# A nanobody against the OCT domain of Obg

The starting design was a 121-residue nanobody, modelled with all three CDR loops touching the OCT domain of the GTPase Obg from *Desulfitobacterium hafniense*. Every structure and binding verdict here came from prediction rather than measurement.

Target: TQASAPHRFELTREGDFFVVSGKEVEKHVQMTMFDREDGLYRFQNILKAMGIERALLDEGIKVGDKVRIAGIEFEWEE

Starting nanobody: QVQLQESGGGLVQAGGSLRLSCTYSGQTLNIFALGWFRQAPGKERETVATINSHNGNTQYADAVKGRFTISRDNAKDTVYLEMNSLKPEDTAVYYCASLNIFSRNGGYDNWGQGTQVTVSS

This is the structural model for those sequences.
């Protein structure tokens, strides 16, 4: 049987933003943004691996909607 | 989309200085990094300098280290390239470009039209 997974992040709405938060996501973003290695690809892969991308899509995010993840703001693209 | 416009190019004597400016607009929230690139006639385009928009880290080509400085003014949505001690081999069309946070190949996705820098001996 599959045990309940702990929440790895929270997805909320604040004004015009889809907001993703949580200790795990903040740690990954901090490591990505401060590390000069291949940070952009790591950031993109983390969004997928943690299920953040799917959660946003399930909440109805559309191209052009605003997202805030661990303090980083951007407009959603496909 | 991000739109980019360079200015500040021109003709300058060897040893001289120029400051290039690049204004950007549009989906500027999606800019992960900004950079200056150059292409001389018959050569492939090469990276000159880049700046990460989140942490401010800079990178420079070996040929320009100590002579060129990239900087960003967030209040003016402008990135600069300060070029000092110019040499004839710096002659090229200089392009400003931005890296989208969603770039699939890590390549710079949005480009300006370029500004000519000519350094005479």
């Amino acid at each position: 049987t599959q045990a309940s997974a702990p929440h790895r992040f929270e997805l909320t709405r604040e004004g015009d933003f889809f907001v993703v938060s949580g200790k795990e996501v903040e740690k990954h973003v901090q490591m990505t943004m401060f590390d000069r290695e291949d940070g952009l690809y790591r950031f993109q892969n983390i969004l997928k691996a943690m299920g953040i991308e799917r959660a946003l899509l399930d909440e109805g995010i559309k191209v052009g909607d605003k997202v805030r993840i661990a303090g980083i703001e951007f407009e959603w693209e496909e | 989309q991000v739109q980019l416009q360079e200015s500040g190019g021109g003709l300058v004597q060897a040893g001289g200085s120029l400051r290039l400016s690049c204004t950007y607009s549009g989906q500027t929230l999606n800019i992960f990094a900004l950079g200056w690139f150059r292409q001389a006639p018959g050569k492939e385009r090469e990276t000159v300098a880049t700046i990460n928009s989140h942490n401010g880290n800079t990178q420079y080509a070996d040929a320009v280290k100590g002579r060129f400085t990239i900087s960003r003014d967030n209040a003016k949505d402008t990135v600069y390239l300060e070029m000092n001690s110019l040499k004839p081999e710096d002659t090229a069309v200089y392009y400003c470009a931005s890296l989208n946070i969603f770039s699939r190949n890590g390549g710079y996705d949005n480009w300006g039209q370029g500004t000519q820098v000519t350094v005479s001996s």

Residues are numbered sequentially along each chain, not by an antibody scheme. CDR3 bridged a target helix and strand, with the binder's Ile101 against the target's Leu40, Phe43 and Phe74. CDR1 reached the same helix and followed the strand toward target Glu77, while CDR2 sat by target Met33 and Ile72. Each mutant was built on and compared with the template, the best design up to that point.

## The base of CDR3

Leu99→Pro + Arg104→Gln was expected to hurt. The binder's Leu99 had rested against target Leu40, while Arg104 had no consistent partner. The mutant could not be placed on the target with confidence. Proline restricts the backbone and may have distorted CDR3, but either mutation could have been responsible.

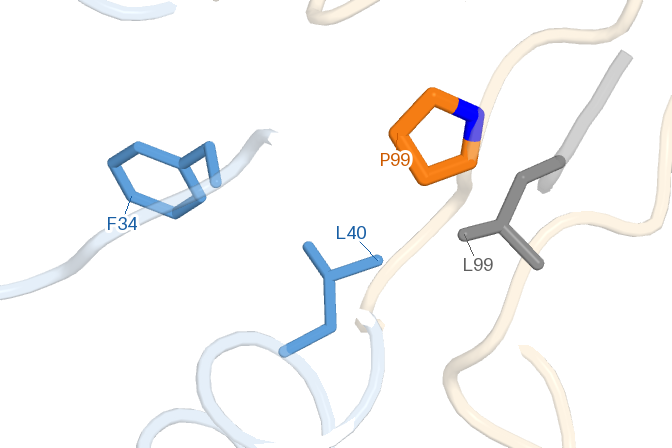
Leu99→Pro near target Phe34 and Leu40, with the old side chain gray, the new one orange and target residues blue. Each close-up shows one of several predicted models, with close polar atoms joined by dashes; the discussion ignores those that don't recur across predictions.

Leu99→Val + Asn100→Gly was also a predicted loss, again without a reliable binding orientation. Valine has less reach than the leucine that met target Leu40, and glycine lacks the amide with which Asn100 hydrogen-bonded to target Glu77. Weakening two neighboring supports plausibly unsettled the loop.

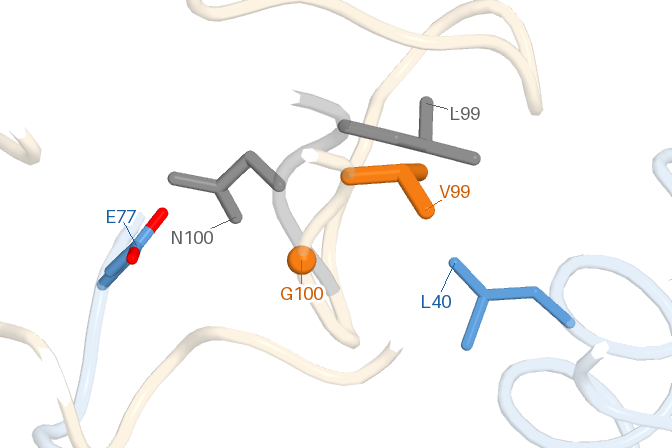
Leu99→Val + Asn100→Gly, with target Leu40 and Glu77.

## The helix and the neighboring strand

Phe32→Leu + Asn55→Tyr made little predicted difference, so the template stayed. The smaller Leu32 only grazed target Leu40, where phenylalanine had sat firmly. Tyr55 gave up a hydrogen bond to the backbone of target Met33 and just brushed target Ile72. Apparently neither original contact was essential here.

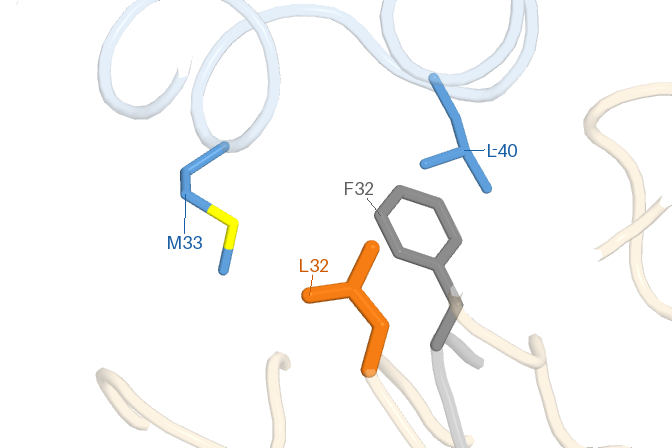
Phe32→Leu beside target Met33 and Leu40.

Phe102→Tyr + Ser103→Glu was likewise predicted to be neutral. Tyr102 kept contact with target Phe74 and Glu77, left Trp76, and hydrogen-bonded to the backbone at Glu75 and Glu77. Glu103 lost serine's backbone hydrogen bond with target Gln44, though the binder's Arg104 now bonded to that residue and Leu29 reached target Lys66. These exchanges may have cancelled out.

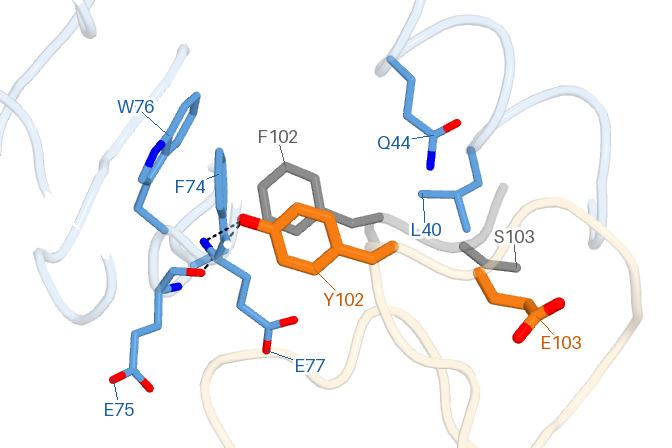
Phe102→Tyr + Ser103→Glu among target Leu40, Gln44 and Phe74 through Glu77.

Asn57→Arg + Phe102→Met was expected to help and became the template. Position 57 stayed peripheral, skimming target Asp35 instead of Phe34 and Arg36. Met102 preserved phenylalanine's contacts with target Phe74, Trp76 and Glu77 and added a backbone hydrogen bond with target Gln44. A flexible hydrophobic side chain may have let the loop settle, though neither mutation was tested alone.

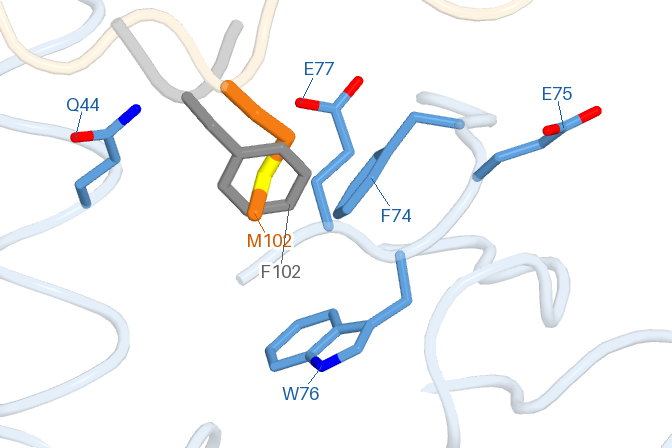
Phe102→Met with target Gln44, Phe74, Trp76 and Glu77.

## Around the target's Glu77 and Ile72

For Asn30→Phe + Arg57→Tyr, the predicted loss was large. No dependable arrangement of the complex emerged. The binder's Asn30 had lain against target Phe74 and Glu75, hydrogen-bonding to the Glu75 backbone and to Glu77. Phenylalanine's bulky ring cannot reproduce those bonds. Since Arg57 had hardly engaged the target, position 30 was the likelier cause.

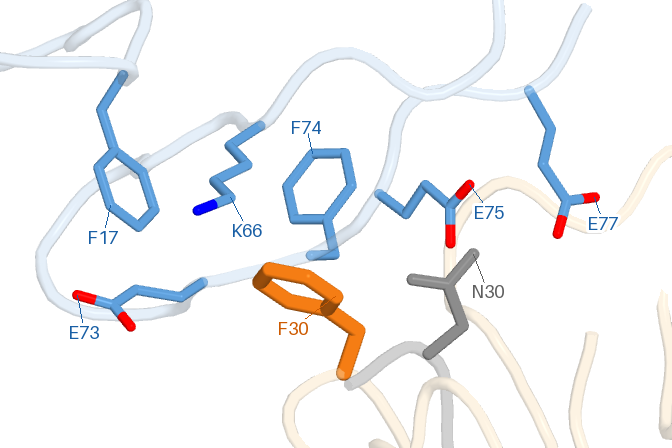
Asn30→Phe near target Glu73, Phe74, Glu75 and Glu77.

Asn100→Leu + Ile101→Leu was expected to hurt. Leu101 retained isoleucine's contacts with target Leu40, Phe43, Phe74 and Gln44 and even added Ile72. Leu100, however, lost the hydrogen bond to target Glu77 and only brushed Leu40, while the binder's Met102 came away from target Trp76 and Glu77. Removing the polar link may have loosened this side of CDR3.

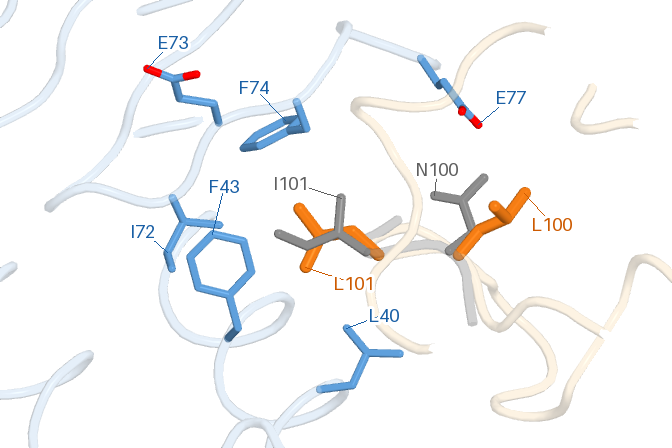
Asn100→Leu + Ile101→Leu with target Leu40, Phe43, Ile72, Phe74 and Glu77.

His54→Tyr + Asn105→Ser brought a predicted gain, and both mutations were carried forward. Tyr54 leaned on target Ile72 just as histidine had, and position 105 had no lasting target contact before or after. A larger ring might cover isoleucine better, but the contacts did not explain the result.

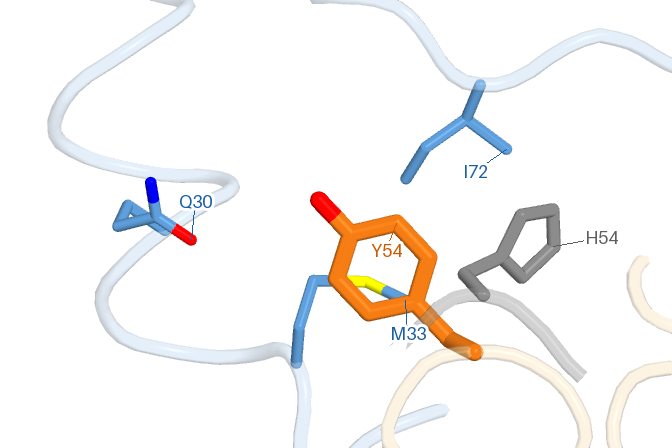
His54→Tyr near target Gln30, Met33 and Ile72.

## The flanks of CDR3

Arg104→Met + Gly107→Phe came out as a predicted loss. In this template, Arg104 formed a salt bridge with target Glu53, despite lying near the like-charged Lys48. Uncharged methionine gave up that bridge and only skimmed target Gln44 and Lys48. Phe107, like glycine, found no partner, and the binder's Asn52 left target Asp35. Losing either the charge or glycine's flexibility could have mattered.

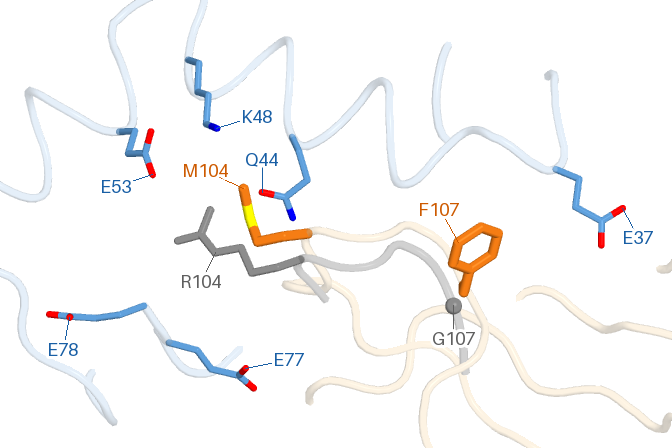
Arg104→Met + Gly107→Phe with target Gln44, Lys48, Glu53 and Glu77.

Tyr54→Val + Asn100→Tyr was expected to hurt as well. The short Val54 no longer reached target Ile72. Tyr100 replaced asparagine's bond to target Glu77 with backbone hydrogen bonds at Glu75 and Glu77, and lay against Phe74 and Glu77. The binder's Gln27, Leu29 and Ile101 gained contacts, but Asn30 left target Phe74 and Asn52 left target Phe34 and Asp35. New contacts along the strand seemingly could not offset a looser CDR2.

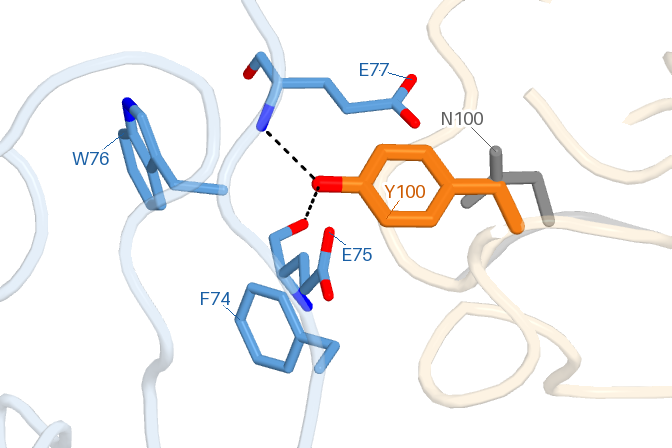
Asn100→Tyr beside target Phe74, Glu75, Trp76 and Glu77.

## CDR1 at the helix and strand

With Phe32→Trp + Arg57→Tyr came a predicted gain and a new template. The binder's Phe32 had been touching target Phe34 and Leu40; the broader tryptophan spread across target Thr32, Gly39, Leu40 and Phe43. Tyr57 lost arginine's contact with target Asp35, as did Asn52, and the binder's Gln27 switched its hydrogen bond from target Glu75 to Glu77. Better coverage of the hydrophobic helix face was the most plausible benefit.

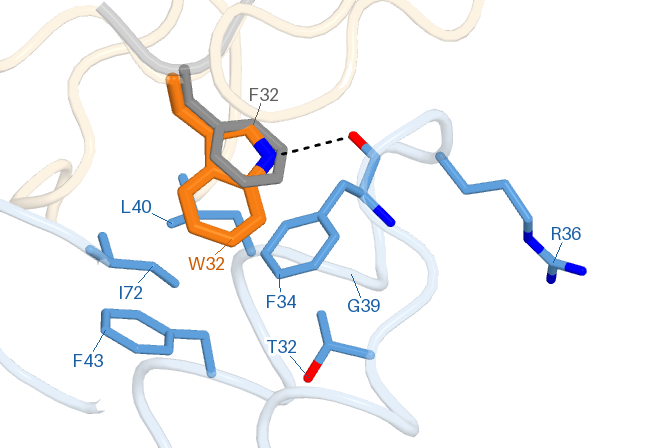
Phe32→Trp among target Thr32, Phe34, Gly39, Leu40 and Phe43.

Leu29→Phe + Gly106→Tyr left predicted binding about the same. Phe29 added target Glu75 to leucine's contacts with Glu73 and Phe74, while Tyr106 just reached target Asp38, where glycine had touched nothing. The binder's Tyr54 gained a hydrogen bond to the target's Glu73 backbone, but Gln27 lost its bond to Glu77. Extra aromatic surface at these edges seemed to offer little.

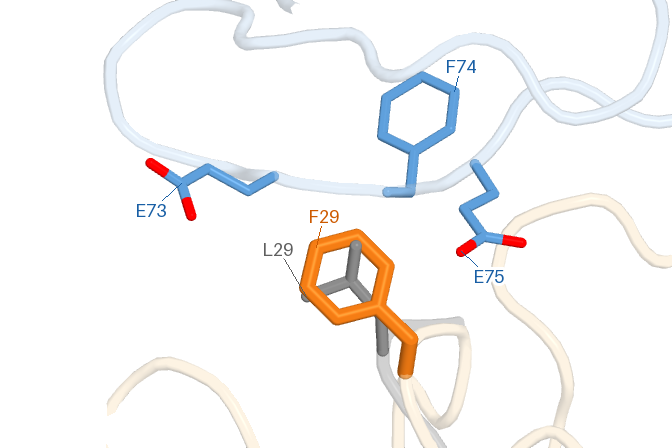
Leu29→Phe along target Glu73, Phe74 and Glu75.

## The CDR3 tip and the CDR2 edge

Leu29→Phe + Met102→Phe was expected neither to help nor to hurt. Phe29 extended to target Phe17 and Glu75, and the same hydrogen-bond trade between the binder's Tyr54 and Gln27 recurred. Phe102 met target Phe74, Trp76 and Glu77, as methionine had, suggesting that this patch accepted either hydrophobic shape.

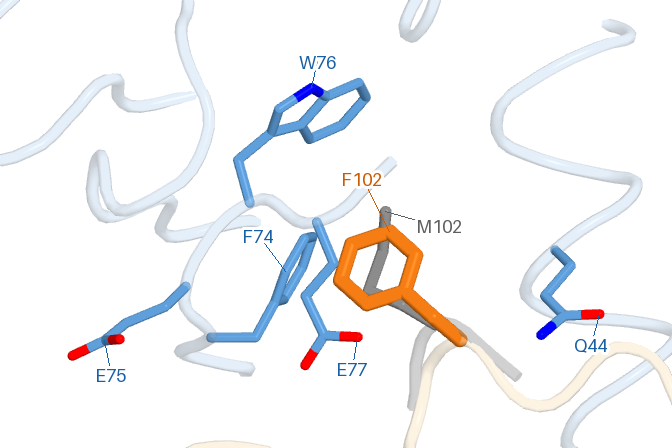
Met102→Phe with target Gln44, Phe74, Trp76 and Glu77.

Tyr57→Arg + Met102→Phe also produced no clear predicted change. Phe102 again kept methionine's partners, while Arg57 drifted lightly over target Met33 through Arg36, which tyrosine had not engaged. The binder's Trp32 added target Ile72, and Gln27 lost its bond to Glu77. Any earlier advantage of methionine was not evident in this setting.

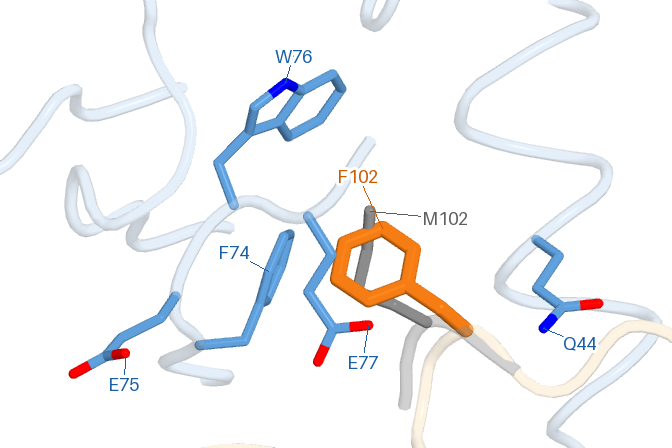
Met102→Phe beside target Gln44 and Phe74 through Glu77.

Tyr57→Arg + Gly106→Ser was another predicted draw. Arg57 made only glancing contact with target Met33, Phe34 and Asp35, position 106 remained unengaged, and the binder's Gln27 picked up a bond to target Glu75. With arginine twice restored at no evident cost, Trp32 looked the likelier source of the gain it had shared with Tyr57.

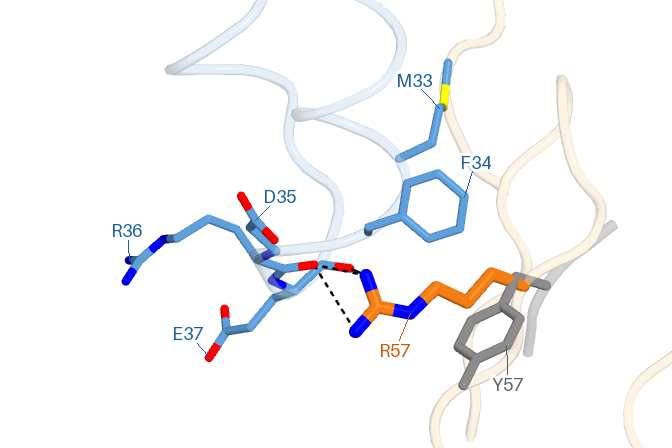
Tyr57→Arg near the target loop from Met33 to Glu37.

Asn100→Gly + Ser103→Asp was expected to hurt. Asp103 kept serine's backbone hydrogen bond with target Gln44, and the binder's Gln27 gained a bond to target Glu75. Gly100, however, lost the link to target Glu77 and scarcely met Leu40. That missing link was a likely cause, though adding negative charge near an acidic surface may have contributed.

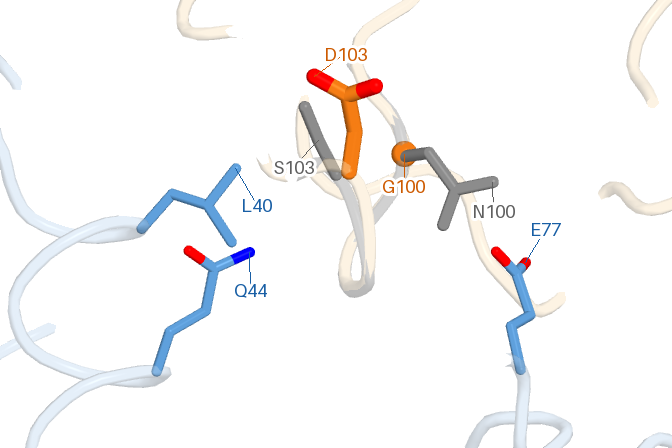
Asn100→Gly + Ser103→Asp with target Leu40, Gln44 and Glu77.

## The whole interface

The best design overall carried Phe32→Trp + His54→Tyr + Asn57→Tyr + Phe102→Met + Asn105→Ser. Its predicted gain over the start was large, though the modelled interface was only moderately confident.

Final nanobody: QVQLQESGGGLVQAGGSLRLSCTYSGQTLNIWALGWFRQAPGKERETVATINSYNGYTQYADAVKGRFTISRDNAKDTVYLEMNSLKPEDTAVYYCASLNIMSRSGGYDNWGQGTQVTVSS

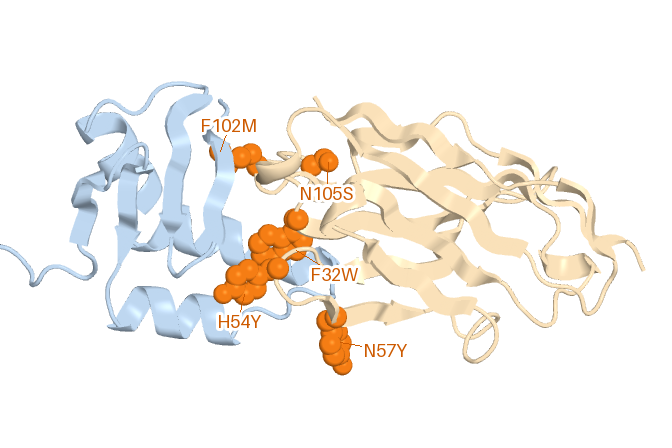
The final complex, with the target pale blue, the binder pale orange and side chains that differ from the start as orange spheres.

The predictions favored hydrophobic cover across the target's helix and strand. That meant tryptophan at binder position 32 over target Gly39, Leu40 and Phe43, Leu99 against Leu40, and Ile101 between Phe43 and Phe74. Methionine or phenylalanine suited position 102 beside target Phe74 and Trp76, and tyrosine suited position 54 against target Ile72.

Around that center, the models favored compact polar side chains. The binder's Asn30 and Asn100 both hydrogen-bonded to target Glu77, with Asn30 also holding the Glu75 backbone, while the backbone at binder positions 101 and 103 engaged target Gln44. Every mutant replacing Asn30, Leu99, Asn100 or Arg104 was a predicted loss, although each carried a second mutation. Positions 29, 57 and 106 appeared tolerant, with little to gain from the changes tried.

For this target, the predictions favor keeping both asparagines and Arg104, and avoiding a nonpolar ring at position 30, a shorter or backbone-constraining residue at 99, or a side chain at 54 too small to reach the target's Ile72.